# Shaping an antibody interface against the monooxygenase ycnE

The target was the monooxygenase ycnE from Bacteroidota, possibly represented by a single domain. Its binding site consisted of a helical surface, adjoining loops and a short stretch of strand. The binder was an antibody Fv with heavy and light variable domains. All structures and binding effects described here were computed, and nothing was measured.

Target sequence: MKVYLTAILKAVPAHREEVLALLLEMVEASRKEEVCIQYDLHQVNSDENQFIFYEIWEDQAGLDAHNQQPYIVAFGKVAGEKLQETPQIIAMNKIA

Starting antibody: VH: EVQLVQSGAEVKKPGESLKISCKGSGYSLTPYSFGWVRQMPGKGLEWMGLIFLGDSDTEYSPSFQGQVTISADKSITTAYLQWSSLKASDTAMYYCARIDLFFFGRPQSWGQGTLVTVSS VL: DIVMTQTPLSSPVTLGQPASISCRSSQSRRGSYGLYSLSWLQQRPGQPPRLLIYEASKRLSGVPDRFSGSGAGTDFTLKISRVEAEDVGVYYCMQSDNDLYTFGGGTKVEIK

Structure prediction before any mutation:
């Protein structure tokens, strides 16, 4: 069963450019994973520090494998310092 | 939700080696690591250290550095806590915890505990 | 190292009455944005620890609303608005700093 999720990240303003660079590296790497169907990064128009991922994975095992990738772990280790708050991770059902 | 299942209770003698395990199963939307916690009889919780499955990096509490080895097998989502030579003072309950990586060290779920008894 | 000091060590409470537990950290993790490193755990007799509150004030799903967390910086409080028999146990605060975690010494809540 495919996994659909939205991830919302709010960078500390002083670290915004550094965070964006890390997120772009994550996009490039994640799209090479065979289990990744979609991995799109957006910047919020009204708040340049806020970034939103829209993600689609083949199944839960695929998302689990993604979450164990070294580049995901590396970002996780710096997230507490570089983000204003805990990322919001929203699992979704596709309706249309 | 990730469930943590630990290996069974152990009765050992001083000087013997021991390796206990914590296996994760189920689903998580976020990456996590395995943490280990000691609780000596009648005492509080003591943080021992953790391991990141994605890169096998470990962090030890200073009190436990060099006293135990934390390792993992990513292929079966299992973390290990290991002693090369047990002491009577190692008698305790040992818990593993799932530490949510993006949520700043949140101990999301806990294993049932492994009682280790070391006596002559 | 962060030192977490909990008070009181023991909190005997009449059923239905409130309980309040304090946790003081020797240092705060996050300057201007540091609000999300403190957790509260419950350990019922004979059971593993259980997460109740994370990020100082957020209840984990399934935790009754009689539990509330508050505080900032170095001073944090867990409150139980009306203690029930199932709330007997030891409560721990926990804080992380660069993947090094520290527990408070624990507060025993018991029915008197």
């Amino acid at each position: 069963m495919k996994v659909y999720l939205t991830a919302i990240l709010k960078a500390v303003p002083a670290h915004r450019e550094e965070v964006l660079a890390l997120l772009l590296e994550m996009v490039e790497a994640s799209r090479k994973e065979e289990v990744c169907i979609q991995y799109d990064l957006h910047q919020v128009n009204s708040d340049e520090n806020q970034f939103i991922f829209y993600e689609i994975w083949e199944d839960q095992a695929g998302l689990d494998a993604h979450n164990q990738q070294p580049y995901i772990v590396a970002f996780g280790k710096v997230a507490g310092e570089k983000l204003q708050e805990t990322p919001q991770i929203i699992a979704m059902n596709k309706i249309a | 939700e990730v469930q943590l299942v630990q290996s069974g209770a152990e009765v050992k003698k001083p000087g013997e080696s021991l390796k206990i395990s914590c296996k994760g199963s189920g689903y998580s939307l976020t990456p996590y690591s395995f943490g280990w916690v000691r609780q000596m009889p009648g005492k509080g919780l003591e943080w021992m250290g953790l391991i990141f499955l994605g890169d096998s990096d470990t962090e030890y509490s200073p009190s436990f550095q060099g006293q135990v080895t934390i390792s993992a097998d990513k292929s079966i989502t299992t973390a290990y806590l290991q002693w090369s030579s047990l002491k009577a003072s190692d008698t305790a309950m040992y818990y593993c915890a799932r530490i949510d990586l993006f949520f700043f060290g949140r101990p999301q779920s806990w294993g049932q505990g492994t009682l280790v008894t070391v006596s002559s | 190292d962060i030192v977490m000091t909990q008070t009181p060590l023991s909190s005997p409470v009449t059923l239905g009455q409130p309980a309040s537990i304090s946790c003081r950290s020797s240092q705060s993790r996050r300057g201007s944005y540091g609000l999300y490193s403190l957790s509260w755990l419950q350990q019922r007799p004979g059971q593993p620890p259980r997460l109740l509150i994370y990020e100082a004030s957020k209840r984990l799903s399934g935790v009754p609303d009689r539990f509330s967390g508050s505080g900032a910086g170095t001073d944090f409080t867990l409150k139980i608005s009306r203690v029930e028999a199932e709330d007997v146990g030891v409560y721990y605060c926990m804080q992380s700093d660069n993947d090094l975690y520290t527990f408070g010494g624990g507060t025993k809540v018991e029915i008197k």

Residues are numbered sequentially along each chain, without an antibody numbering scheme. At the start, CDR-H1 lay against target Gln60, Asn67, Ile72 and Ile89. In CDR-H2, heavy Asp55 and Asp57 formed salt bridges with target Lys77. The hydrophobic CDR-H3 reached from target Val73 to Pro87, while the light chain met target Val12, Gln84 and Thr86. Each variant was made from, and compared with, the best design so far, called the reference.

## CDR-L1 beside target Gly80

Light R30K and S32K together left predicted binding about the same, and the reference was kept. Neither original residue had a lasting contact with the target. Light Lys30 also stayed free, while light Lys32 came to rest against target Gly80. Its longer side chain could reach the surface, but that brought no evident benefit.

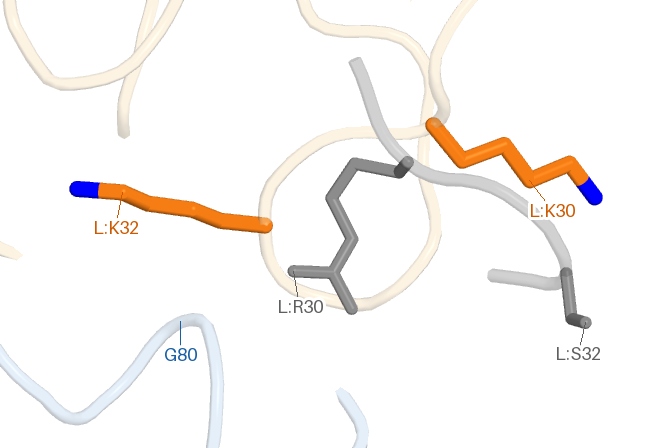
Light S32K and R30K near target Gly80, with the old binder laid onto the new pose, old side chains in gray, new ones in orange and target residues in blue. Only one of the repeated predictions is pictured each time, with dashes for its possible hydrogen bonds; the description keeps to bonds found in a majority of the models.

The variant with light Y33N and S37R was predicted to bind more tightly and became the reference. Light Tyr33 had leaned on target Val12 and Gln84, whereas Asn33 hydrogen-bonded to the backbone of target Gly80 and Leu83. Light Arg37 also bonded to the Gly80 backbone, replacing a serine with no stable contact. Carbonyls near the end of a helix often lack partners, so these donors plausibly suited the site, although their contributions were not separated.

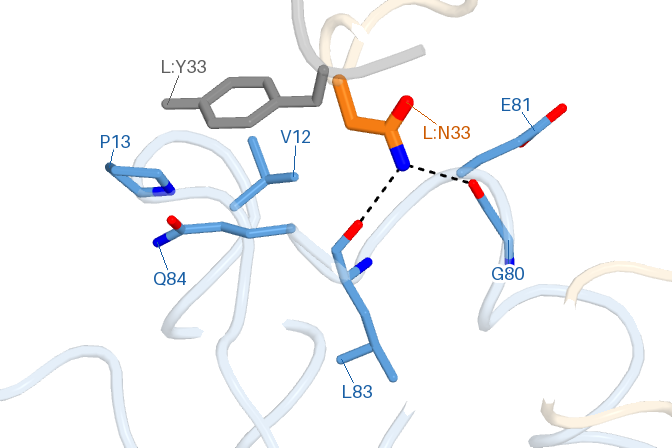
Light Y33N with target Val12, Gly80, Leu83 and Gln84.

## Heavy-chain side chains along the helical surface

Heavy L101H, in CDR-H3, was predicted to be tolerated, without displacing the reference. Leucine had covered target Val73 and Gly76, and histidine kept only Gly76. Elsewhere, the backbone hydrogen bond of heavy Ser28 moved from target Gln60 to Asn67, heavy Phe104 gained target Leu83, and heavy Leu29 lost target Ala91. These gains and losses may have balanced.

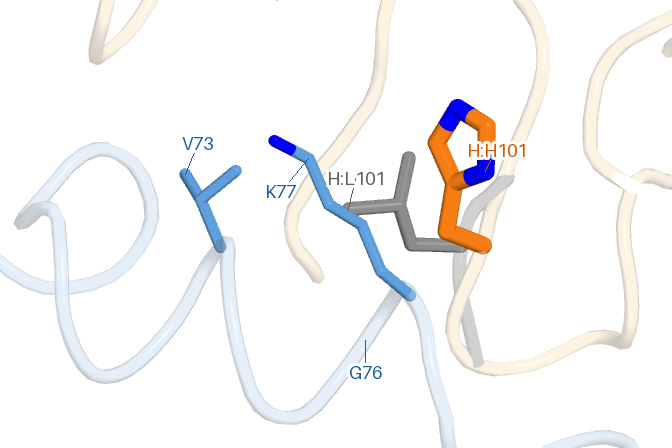
Heavy L101H beside target Val73, Gly76 and Lys77.

Predicted binding hardly changed with heavy F102L, so phenylalanine stayed. The ring had touched target Phe75, Gly76 and Pro87, and leucine still reached Phe75 and Pro87. Neighboring heavy Phe103 also picked up Pro87. This patch appeared to accept a hydrophobic side chain without requiring an aromatic one.

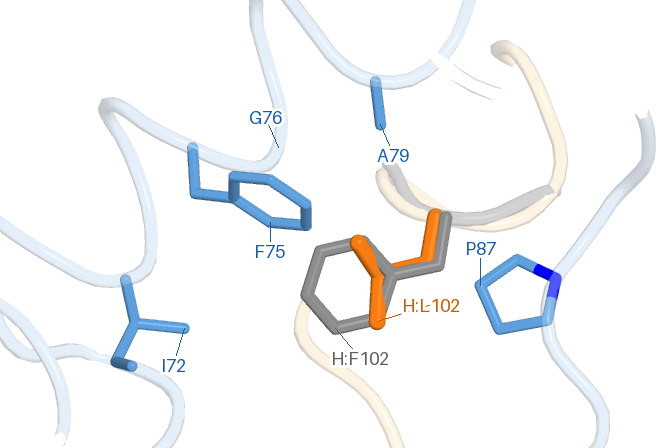
Heavy F102L among target Ile72, Phe75, Gly76, Ala79 and Pro87.

In CDR-H2, heavy L53V was predicted to be neutral and was not carried forward. Leucine and valine each only grazed target Gln68, so shortening the side chain probably sacrificed little. Heavy Ser28 lost its backbone bond to target Gln60, and heavy Leu29 left target Ala91, at no apparent cost.

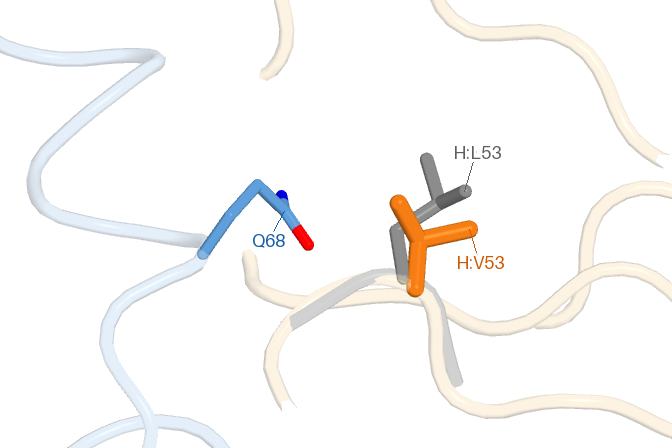
Heavy L53V next to target Gln68.

The heavy Y27T variant was predicted to bind about as tightly as the reference, which remained in place. Threonine lay against target Gln60, as tyrosine had. The large ring therefore seemed dispensable at this CDR-H1 position.

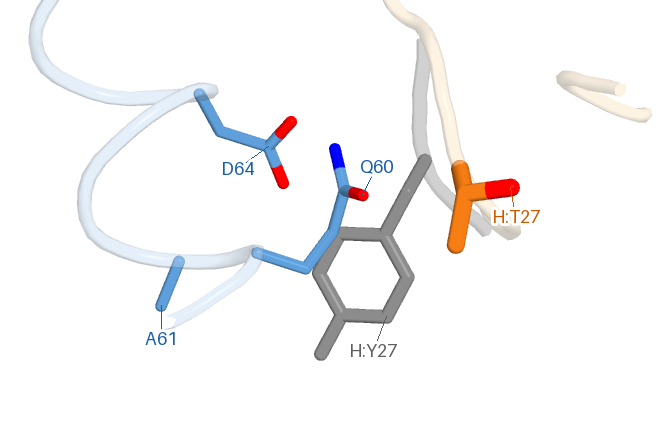
Heavy Y27T with target Gln60, Ala61 and Asp64.

## CDR-H2 around target Val73 and Lys77

Combining heavy S33A and F52I was predicted to be advantageous, and both mutations entered the reference. Heavy position 33 had no persistent target contact as either serine or alanine. Heavy Ile52 met target Val73 and Lys77, just as phenylalanine had.

The new contacts appeared in CDR-H3, where heavy Phe102 gained target Ile72, Phe103 gained target Pro87, and Phe104 gained target Leu83. The smaller side chains may have let that loop settle more closely, though neither mutation could be credited alone.

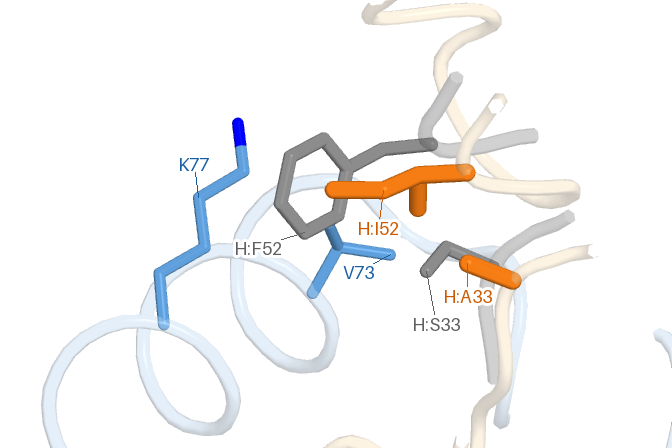
Heavy F52I and S33A with target Val73 and Lys77.

Heavy I52D was predicted to be damaging, and isoleucine was retained. Aspartate preserved the contacts with target Val73 and Lys77 and added a salt bridge to the lysine. Heavy framework Lys74 gained a bond to the target Gln68 backbone, while heavy Phe104 lost target Leu83.

Heavy Asp55 and Asp57 already offered negative charge to Lys77. Another carboxylate may have repelled them, and stripping its water beside a valine may have cost more than the salt bridge returned.

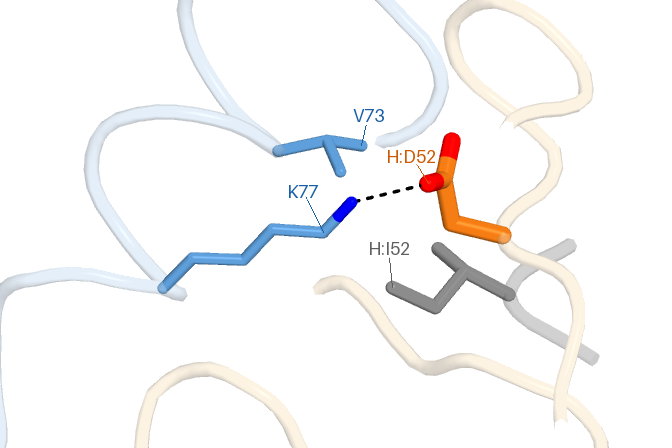
Heavy I52D facing target Val73 and Lys77.

With heavy Y27I and G54H, the antibody was predicted to bind more weakly, so the pair was dropped. Heavy Ile27 kept tyrosine's contact with target Gln60. Heavy Gly54 had only skimmed target Gln68 and Val73, whereas histidine pressed against Gln68 and Pro70 and bonded to the Gln68 backbone.

Meanwhile, the salt bridge from heavy Asp55 to target Lys77 disappeared, heavy Leu53 lost target Gln68, and heavy Phe104 lost target Leu83. Since position 27 had accepted threonine, added bulk at 54 was the likelier cause, though it was not tested alone.

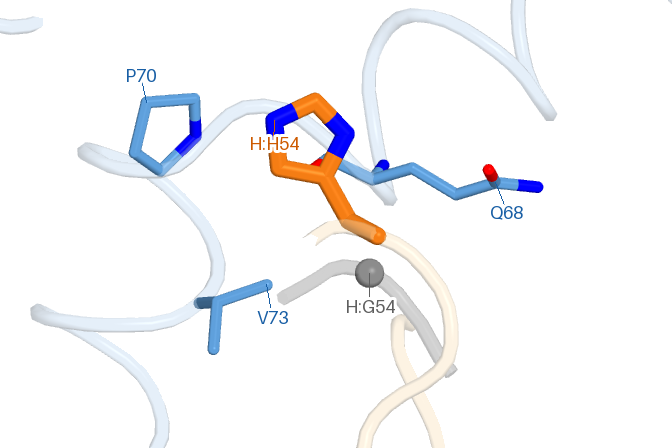
Heavy G54H near target Gln68, Pro70 and Val73.

## The target loop and strand from Leu83 to Ile89

Heavy F103A with light L35K was predicted to be damaging, leaving the reference unchanged. Heavy Phe103 had covered target Thr86 and Pro87, but alanine scarcely reached Thr86. Light Leu35 had brushed target Gln84 and Glu85, and lysine brushed only Gln84. Heavy Arg106 gained a hydrogen bond to Thr86, while heavy Phe102 and Phe104 lost target Ile72 and Leu83, respectively. A looser CDR-H3 was one possible explanation, and either mutation could have contributed.

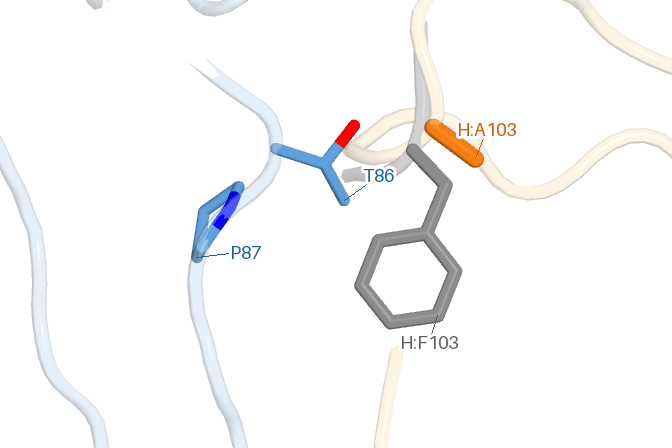
Heavy F103A beside target Thr86 and Pro87.

Weaker binding was predicted for heavy T30I, which was set aside. Threonine and isoleucine both rested on target Ile89, so the contacts did not explain the result. Matching a hydrophobic target residue with a more hydrophobic partner was no guarantee of a gain.

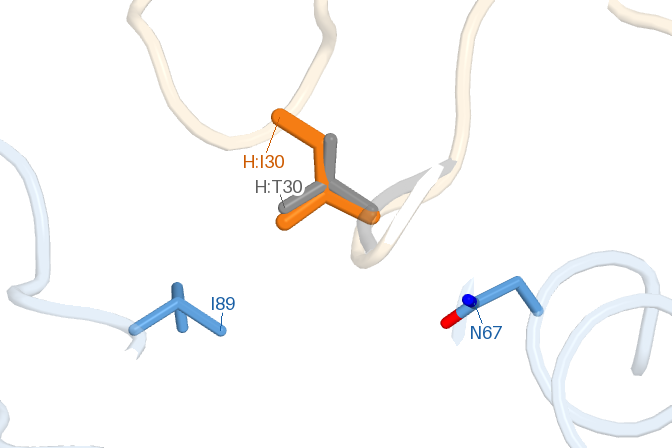
Heavy T30I with target Asn67 and Ile89.

The variant carrying heavy L53H and F104Y was predicted to bind more weakly and was not kept. Heavy His53 maintained leucine's contact with target Gln68 and added a hydrogen bond. Heavy Phe104 had spread across target Ala79, Gly80, Leu83, Glu85 and Thr86, but tyrosine touched only Gly80, bonding to its backbone.

Light Arg37 lost its own bond to Gly80, suggesting that the new hydroxyl competed for it. Heavy Ser28 and Phe102 also lost target Gln60 and Ile72, respectively, although heavy Tyr27 gained target Ala61. Giving up broad packing for a hydrogen bond may have been a poor exchange, but an effect of His53 could not be excluded.

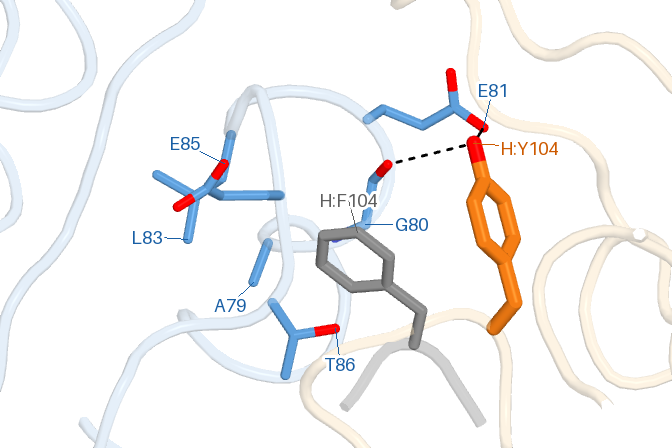
Heavy F104Y among target Ala79, Gly80, Leu83, Glu85 and Thr86.

Heavy F103K was predicted to be advantageous and gave the new reference. Lysine surrendered the ring's packing against target Thr86 and Pro87, keeping just a glancing contact with Thr86. In CDR-H1, the heavy Ser28 backbone exchanged its bond to target Gln60 for bonds to Asp64 and Asn67. Heavy Tyr27 gained target Ala61, and heavy Pro31 lost target Asn67.

Alanine had given up the same packing at position 103, so that loss alone could not explain both outcomes. Lysine may have suited a solvent-facing position near the acidic target Glu85, or allowed better seating of CDR-H1. It formed no salt bridge in the model.

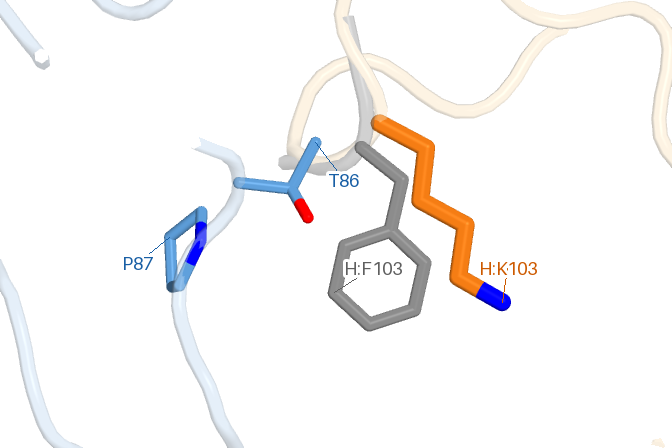
Heavy F103K beside target Thr86 and Pro87.

## The light chain near target Glu81 and Glu85

Light E55R and N98D were together predicted to weaken binding, and neither was adopted. Light position 55 swapped a marginal contact with target Thr86 for an equally faint one with Glu85. Light Asn98 had no regular partner on the target, whereas aspartate placed a negative charge close to target Glu81. Repulsion was a plausible cause, although the effect of the arginine was not isolated.

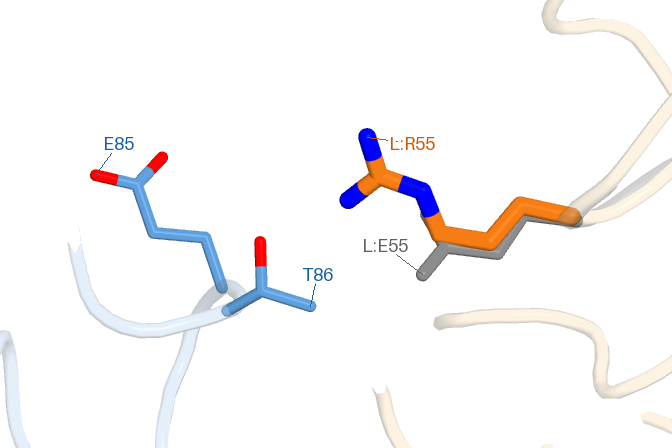
Light E55R near target Glu85 and Thr86.

## The hydrophobic surface around target Val73 and Phe75

Heavy I52F combined with F102W was predicted to be damaging, so the reference stood. The restored heavy Phe52 touched target Val73 and Lys77, like isoleucine. Heavy Trp102 kept target Phe75 and Pro87 and reached Leu9, but lost Ile72 and Gly76.

Packing shifted nearby, with heavy Pro31 moving from target Val73 to Asn67 and heavy Leu101 gaining Val73. Heavy Ser28 and Thr30 lost backbone bonds to target Asn67 and Gln68, respectively. Either larger side chain, or both, may have disturbed how the heavy chain sat.

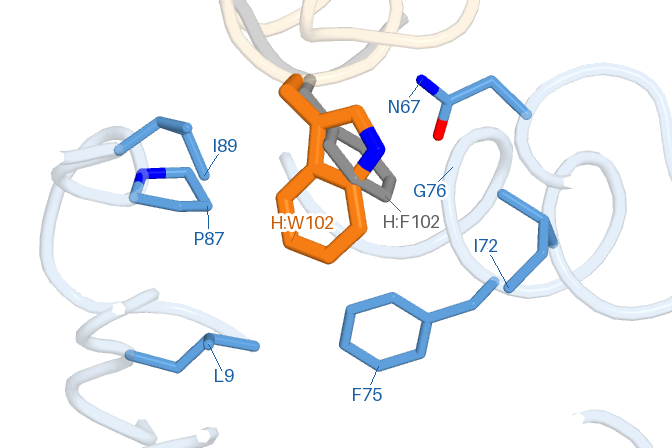
Heavy F102W among target Leu9, Ile72, Phe75, Gly76 and Pro87.

## The whole interface

The best design overall carried light Y33N and S37R with heavy S33A, F52I and F103K. It was predicted to bind far more tightly than the starting antibody, and its interface was modelled with confidence.

Final antibody: VH: EVQLVQSGAEVKKPGESLKISCKGSGYSLTPYAFGWVRQMPGKGLEWMGLIILGDSDTEYSPSFQGQVTISADKSITTAYLQWSSLKASDTAMYYCARIDLFKFGRPQSWGQGTLVTVSS VL: DIVMTQTPLSSPVTLGQPASISCRSSQSRRGSNGLYRLSWLQQRPGQPPRLLIYEASKRLSGVPDRFSGSGAGTDFTLKISRVEAEDVGVYYCMQSDNDLYTFGGGTKVEIK

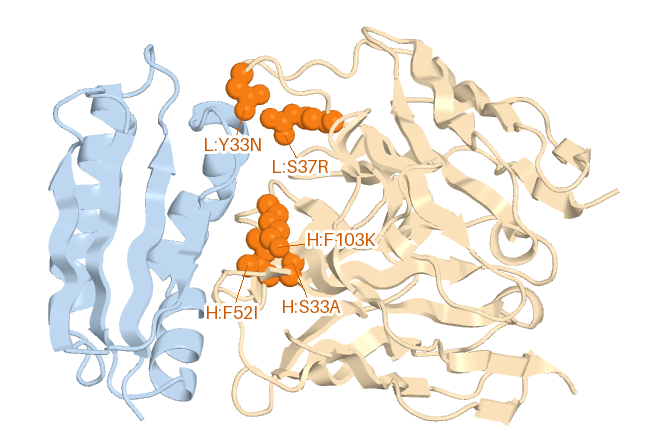
The final complex, with the target in pale blue, the antibody in pale orange and side chains that differ from the start as orange spheres.

The predictions favored a hydrophobic center bordered by well-placed polar groups. Heavy Phe102 covered the patch around target Phe75 and Pro87, where leucine was also tolerated, and heavy Phe104 spread over target Ala79, Gly80 and the adjoining loop. Heavy Ile52, introduced with Ala33, suited target Val73 and Lys77, while heavy Asp55 and Asp57 paired with that lysine's charge. On one side, CDR-H1 used its backbone to bond to target Asp64, Asn67 and Gln68. On the other, light Asn33 and Arg37 supplied donors to the target backbone around Gly80. Lysine was preferred to phenylalanine at heavy 103, and heavy positions 27, 53 and 101 allowed some variation.

The predictions argued against aspartate at heavy 52 and isoleucine at heavy 30. With less certainty, because the mutations came in pairs, they also discouraged extra bulk at heavy 52, 54 and 102, a hydroxyl on the heavy 104 ring, and negative charge near target Glu81. Overall, they favored new polar contacts where the surrounding heavy-chain packing could be preserved.